Side-chain replacements in a nanobody against archaeal elongation factor 1-beta

An arginine on the last strand of archaeal elongation factor 1-beta sits where all three binding loops of the starting nanobody meet. Around it, this target presents a sheet of hydrophobic side chains bordered by charged ones.

Target sequence: MATVGVIIQVVPGSPDADFDKISEECSKLIKAFAETERVDVKLEPMAFGLKAIKLLFLMEEEKGDLEPLEEQLKKVEGVQNAETIDVRRTIG

Starting nanobody: QVQLQESGGGLVQPGGSLRLSCAASGRTISTDVISWFRQAPGKEREFVAVAMGRDLMAFYADSVQGRFTVSRDDAKNTVYLQMNSLKPEDTAVYYCAITTGYYGEDSLTYWGQGTQVTVSA

All structures and outcomes here are computed, and none has been checked by experiment. Numbering runs sequentially along each chain, without an antibody scheme. Replacements are always in the binder, and each candidate is compared with the parent sequence, the best design so far.

1. Q: Met57 in CDR2 lies against target Ile7, Asp40 to Lys42, and Lys54 to Leu56. Is the binder worse after M57R? A: Yes, it is predicted to bind far worse, and the parent stays. No reliable pose emerges, probably because this largely nonpolar niche accommodates a charge poorly.

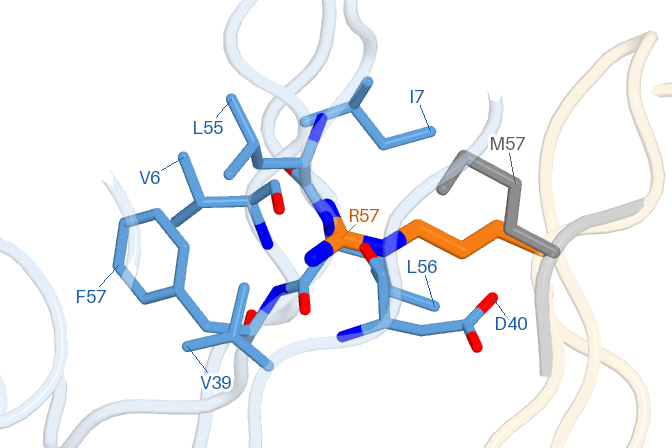
M57R laid onto the parent's pose near target Ile7, Asp40 and Leu56, with the old side chain gray, the new one orange and target residues blue. Throughout, dashed lines are the polar contacts of just the one model drawn; the text goes by what most predictions agree on, which may be fewer bonds.

2. Q: Asp55 in CDR2 forms a salt bridge with target Lys42 but sits near the like-charged Glu44. Is D55N likely to make the binder stickier? A: No, predicted binding is about the same, and the parent stays. Asn55 hydrogen-bonds to target Glu44, and binder Leu56 takes over a backbone hydrogen bond to target Lys42. Relief from repulsion may offset the lost bridge.

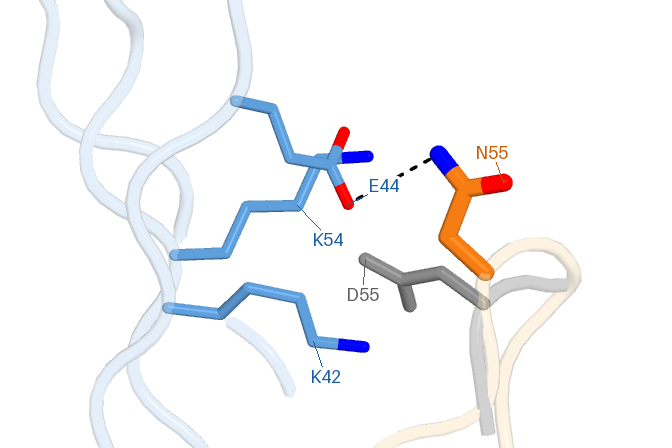
D55N beside target Lys42, Glu44 and Lys54.

3. Q: Asp32 and Ser35 in CDR1 graze target Arg88 and Ile91, respectively. If the parent acquires D32E and S35W, which way does binding move? A: Sharply downward, the prediction says, so neither is kept. The complex cannot be placed with confidence. Tryptophan may be too bulky here, though its effect is not isolated.

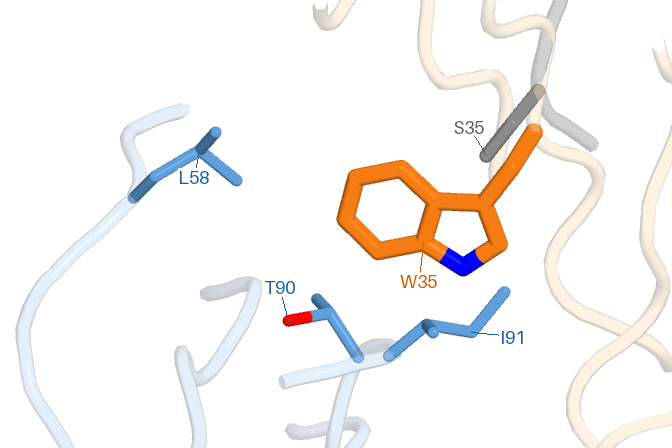
S35W near target Leu58, Thr90 and Ile91.

4. Q: Tyr103 in CDR3 touches target Val4, Glu61 and Val87, pairing backbones with the last. What does Y103P do to the interaction? A: It tightens the modelled interaction and is carried forward. Proline keeps the packing but loses the backbone bond, and binder Asp55 loses its bridge to target Lys42. Binder Gly101 and Gly104 gain backbone hydrogen bonds to target Arg89 and Glu61, respectively, suggesting that proline favors a better-fitting loop shape.

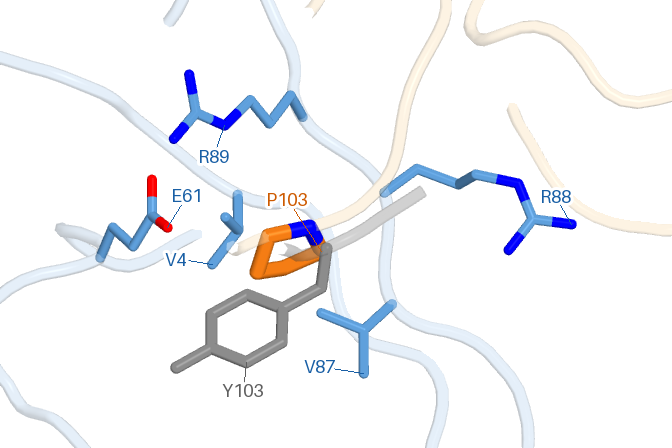
Y103P beside target Val4, Glu61 and Val87.

5. Q: In CDR2, Ala58 brushes target Asp40 and Leu56, while Phe59 covers target Arg38 to Asp40 and Leu56 to Leu58. Thr109 in CDR3 touches target Ile91. Excuse the basic question, but what do A58V, F59M and T109D do to affinity? A: They raise predicted affinity, and all are kept. Met59 retains target Arg38 and Leu56 to Leu58, while the other two positions keep their contacts, leaving the gain unexplained.

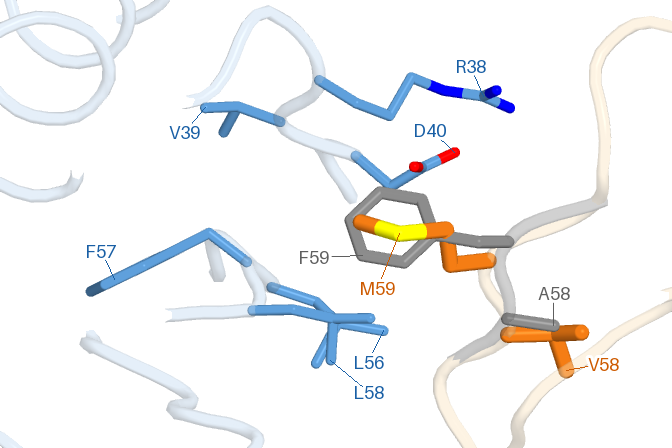
F59M and A58V near target Arg38, Asp40, Leu56 and Leu58.

6. Q: Thr31 in CDR1 makes a backbone hydrogen bond to target Arg88, Asp55 now bridges to target Lys54, and Met59 rests on target Leu56 and Leu58. Is the binder worse after T31R, D55I and M59E? A: Yes, predicted binding is far worse, and the parent stays. No dependable pose results. Charge against the leucines and removal of the salt bridge are both plausible causes.

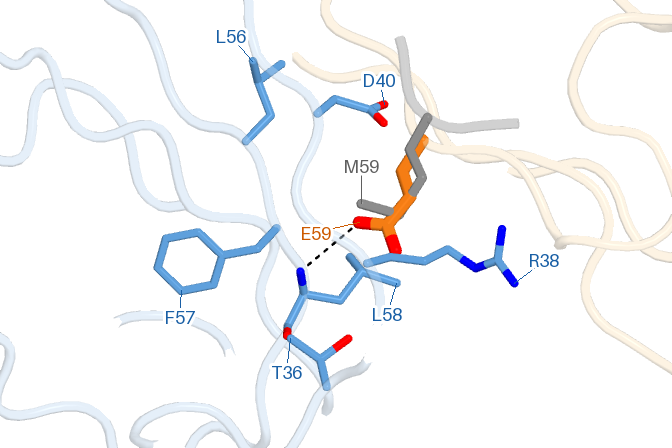
M59E near target Arg38, Asp40, Leu56 and Leu58.

7. Q: Binder Asp55 and Met59 have those same partners, and Gly101 in CDR3 makes backbone hydrogen bonds to target Arg88 and Arg89. Are D55R, M59R and G101E likely to make the binder stickier? A: No, it is expected to be much less sticky, so they are dropped. The pose is uncertain. The new arginines may be repelled by target Lys54 and Arg38, and glutamate may strain the loop.

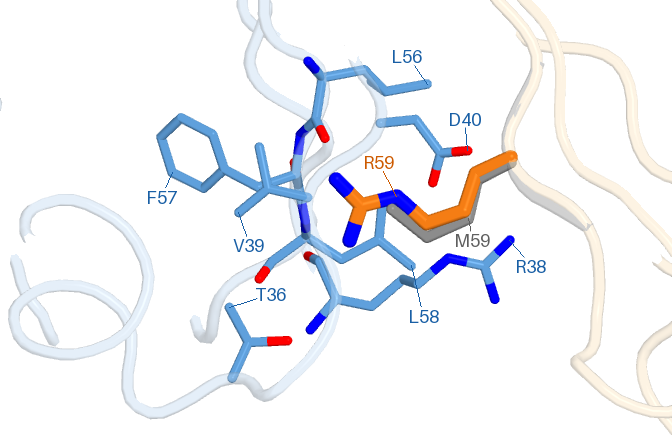
M59R laid onto the parent's pose near target Arg38, Leu56 and Leu58.

8. Q: Met52 in CDR2 nestles among target Gly5, Ile7, Leu56, Asp86 and Arg88. Which way would binding move with M52E? A: Far downward, as computed, so methionine stays. Glutamate reaches the same residues but brings its negative charge near target Asp86. Repulsion and the cost of burying a carboxylate probably account for the drop.

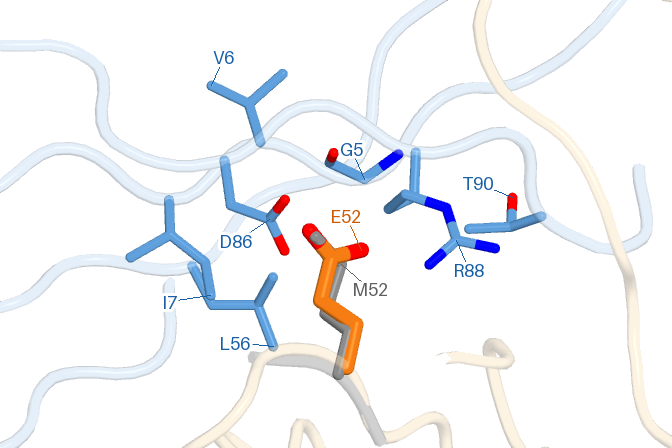
M52E among target Ile7, Leu56, Asp86 and Arg88.

9. Q: In CDR3, Ile98 and Leu108 have no lasting target contact, and Glu105 skims target Arg89. What do I98G, E105D and L108D do to the interaction? A: They are predicted to tighten it and join the parent sequence. Gly98 just reaches target Ile91, and neither aspartate holds a contact. Elsewhere, some contacts go, while binder Val50 gains target Thr90 and binder Met57 gains target Asp40. The benefit may be indirect, through a resettled loop.

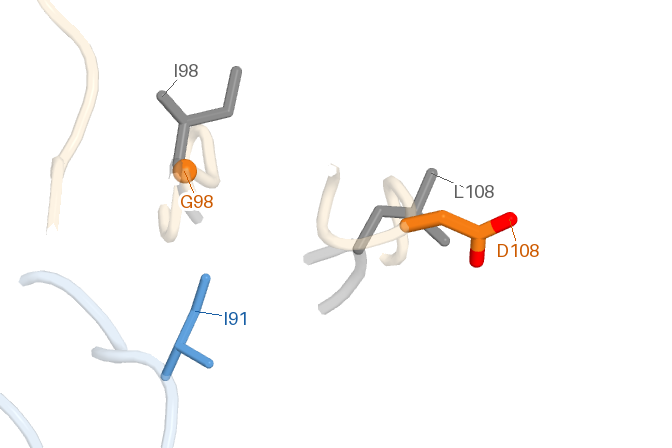
I98G and L108D with target Ile91.

10. Q: Binder Thr31 and Thr100 make backbone hydrogen bonds to target Arg88, which Tyr102 in CDR3 both leans on and hydrogen-bonds. What do T31S, T100D and Y102F do to affinity? A: They reduce predicted affinity and are set aside. The backbone bonds and ring packing survive, but Phe102 lacks the hydroxyl for hydrogen bonding. That may contribute, as may reduced packing by binder Met57.

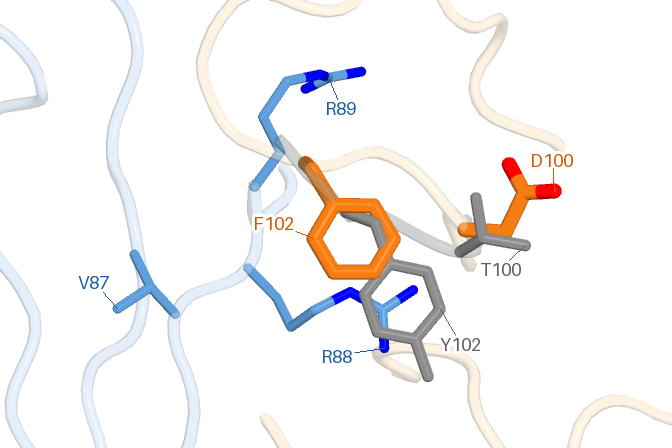
Y102F and T100D beside target Val87, Arg88 and Arg89.

11. Q: Binder Thr31 bonds to target Arg88, Ser107 grazes target Arg89, and Asp109 now forms a salt bridge with that Arg89 while touching target Ile91. Is the binder worse after T31N, S107I and D109Y? A: Yes, far worse in prediction, and the parent stays. Asn31 keeps the backbone bond, Ile107 presses against target Arg89, and Tyr109 hydrogen-bonds to the backbone of target Thr90. These gains apparently cannot repay losing the bridge and binder Thr99's hydrogen bond to target Arg89.

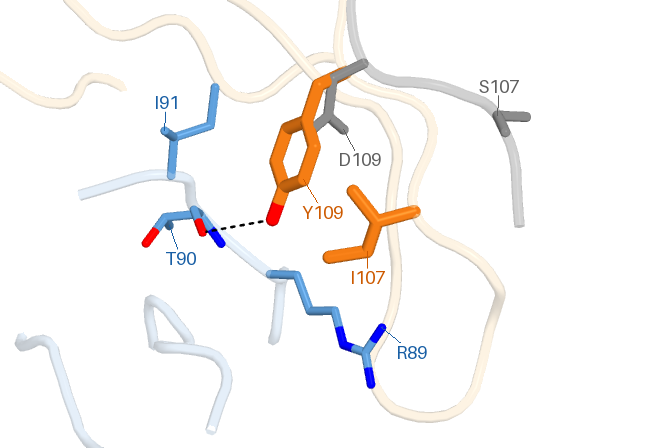
D109Y and S107I beside target Arg89, Thr90 and Ile91.

12. Q: Gly53 in CDR2 brushes target Ile7 and Asp86, Met57 fills its niche by target Leu56, and Gly101 pairs backbones with target Arg89. Are G53Y, M57Y and G101Q likely to make the binder stickier? A: No, it is predicted to be far less sticky, and none is kept. No convincing pose appears. Every replacement adds bulk, so crowding is a reasonable guess.

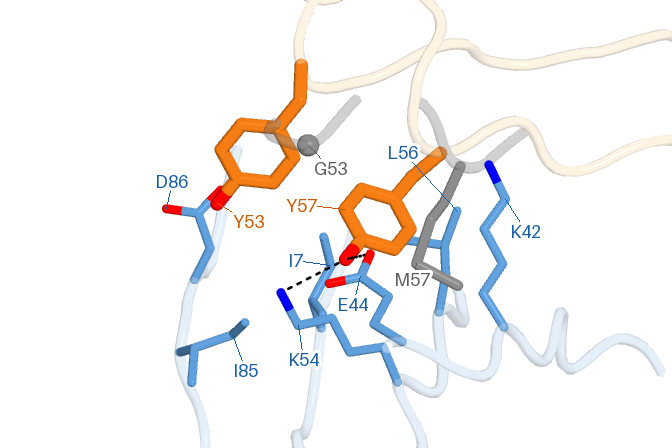
M57Y and G53Y near target Ile7, Lys42, Leu56 and Asp86.

13. Q: Val33 in CDR1 sits against target Arg88 and Thr90, and Met59 against target Arg38, Val39, Leu56 and Leu58. Supposing the parent acquires V33E and M59D, where does binding go? A: Steeply downward, by prediction, so the parent stays. The pose is unresolved, perhaps because carboxylates serve poorly at packing positions, even near arginines.

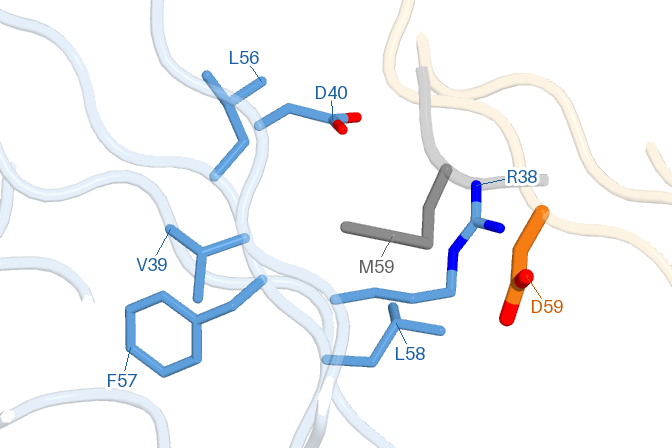
M59D near target Arg38, Asp40, Leu56 and Leu58.

14. Q: With binder Val33 touching target Arg88 and Thr90, what does V33G alone do to the interaction? A: It greatly loosens the modelled interaction and is dropped. Glycine hardly reaches target Arg88, and binder Val50 and Met57 lose some packing too. Valine seems to fill space that helps seat the wider interface.

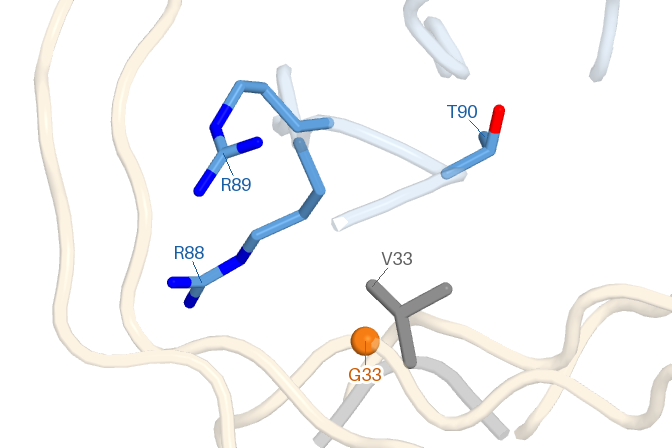
V33G beside target Arg88, Arg89 and Thr90.

15. Q: Binder Thr31 and Tyr102 hydrogen-bond to target Arg88, and binder Asp109 bridges to target Arg89. Simply put, what do T31I, Y102F and D109E do to affinity? A: They sharply reduce computed affinity, and the parent stays. Those polar links all vanish, although Phe102 and Glu109 still pack. Glutamate keeps the charge without the bridge, suggesting that length matters, but the blame cannot be apportioned.

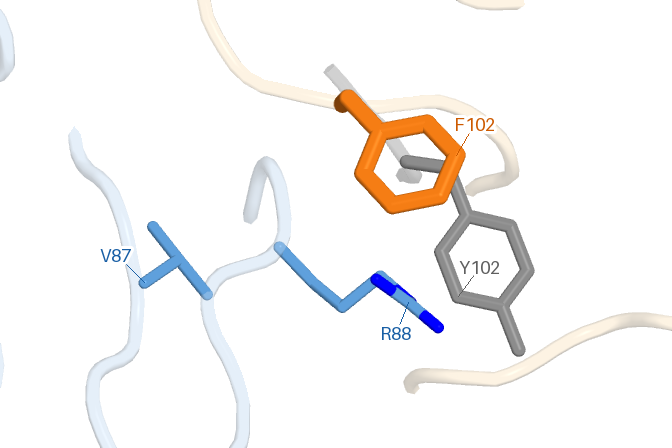
Y102F beside target Val87 and Arg88.

16. Q: Binder Asp32 skims target Arg88, Val33 touches target Arg88 and Thr90, and the binder's own Leu56, in CDR2, makes a backbone hydrogen bond to target Lys42. Is the binder worse after D32N, V33Q and L56F? A: Yes, it is expected to bind far worse, and the parent stays. No trustworthy pose forms. A longer, polar glutamine may fit valine's space badly, though it is not tested alone.

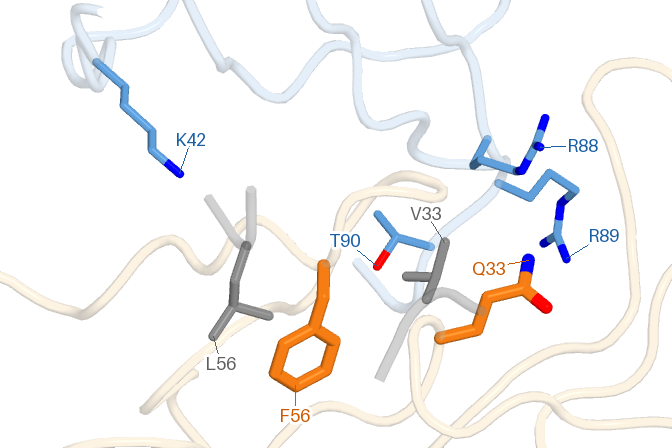
V33Q and L56F with target Lys42, Arg88 and Thr90.

17. Q: Binder Gly101 pairs backbones with target Arg89. Is G101L likely to make the binder stickier? A: No, it is modelled as much less sticky, so glycine stays. Leucine keeps the pairing, adds packing there and gains a backbone bond to target Arg88. However, binder Thr99 loses its bond to target Arg89, and binder Met57 and Val58 lose contacts with target Asp40. A side chain here may shift how the nanobody sits.

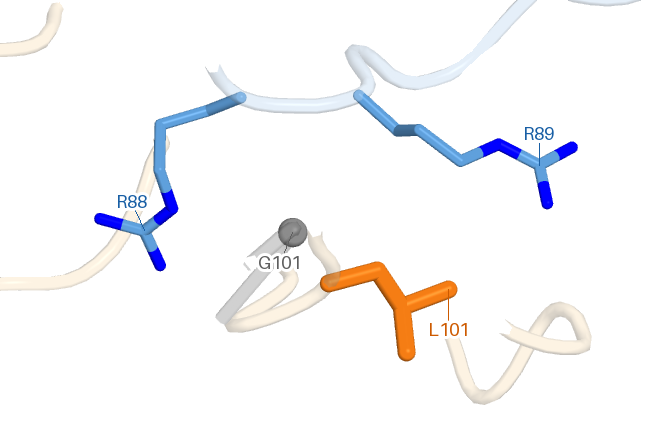
G101L beside target Arg88 and Arg89.

18. Q: Binder Leu56 has a backbone bond to target Lys42, and binder Tyr102 packs and hydrogen-bonds with target Arg88. Which way would binding move with L56F and Y102R? A: Upward, the prediction says, and both are kept. Phe56 preserves the backbone bond, Arg102 only grazes target Arg89, and binder Asp105 gains a backbone hydrogen bond to that same residue. The contacts do not clearly explain the gain.

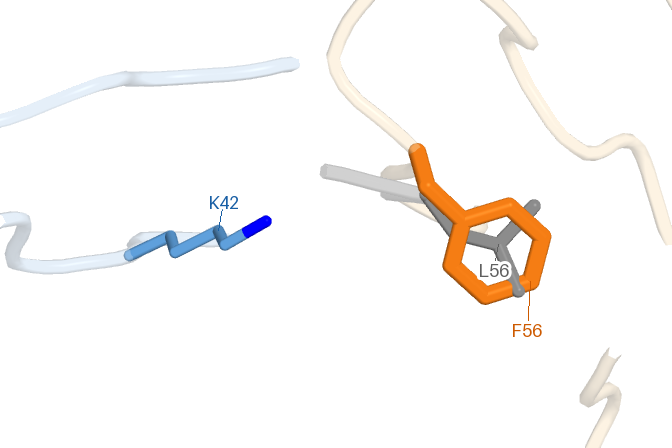
L56F beside target Lys42.

19. Q: Binder Arg102 brushes target Arg89, while binder Asp109 bridges to it and touches target Ile91. What do R102Y and D109T do to the interaction? A: They greatly loosen the predicted interaction, and the parent stays. Tyr102 regains target Arg88 and Thr109 keeps target Ile91, but target Arg89 loses the salt bridge and its bonds with binder Thr99 and Asp105. Disruption of that network is a likely cause, though neither reversal is isolated.

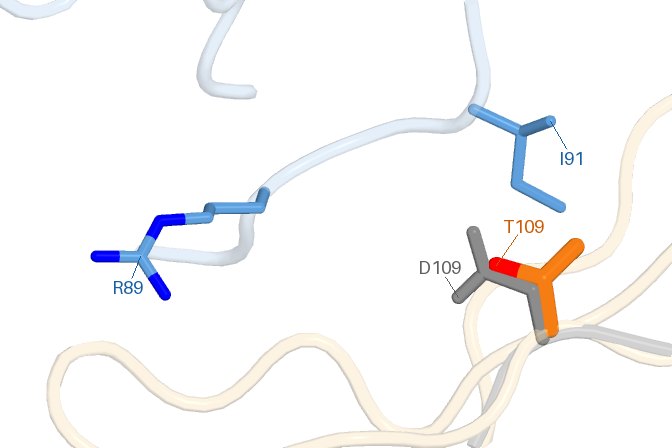
D109T beside target Arg89 and Ile91.

The best design is candidate 18, predicted to bind far better than the start. It carries L56F, A58V, F59M, I98G, Y102R, Y103P, E105D, L108D and T109D.

Final sequence: QVQLQESGGGLVQPGGSLRLSCAASGRTISTDVISWFRQAPGKEREFVAVAMGRDFMVMYADSVQGRFTVSRDDAKNTVYLQMNSLKPEDTAVYYCAGTTGRPGDDSDDYWGQGTQVTVSA

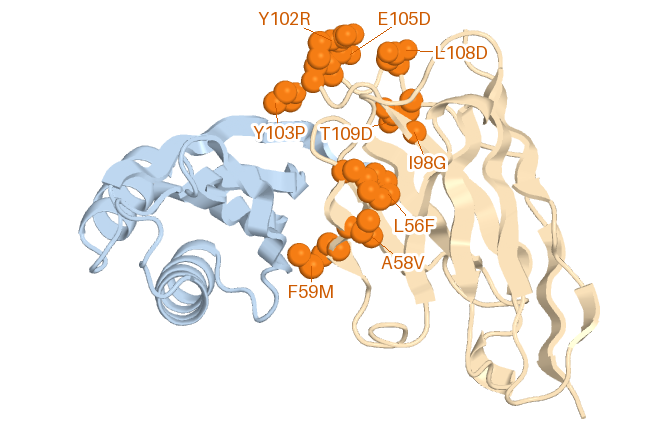
The whole final complex, with the target pale blue, the binder pale orange and side chains that differ from the start as orange spheres.

The predictions favor nonpolar side chains over target Ile7, Leu56 and Leu58, supplied by binder Met52, Met57 and Met59, with binder Val33 against target Arg88. Single replacements support Met52, Met57 and Val33, whereas the evidence for Met59 comes from combinations. Framework Phe37 and Trp111 of the binder cover target Ile91 but are never varied.

Along the target's last strand, the predictions favor a CDR3 with glycine at 101, proline at 103 and probably aspartate at 109, arranged to engage both the backbone and the side chain of target Arg89. They argue against charge at the methionine positions, an empty space at binder position 33 and bulk at 101. Extra local contacts appear to be a poor trade when they disturb the bonds around target Arg89.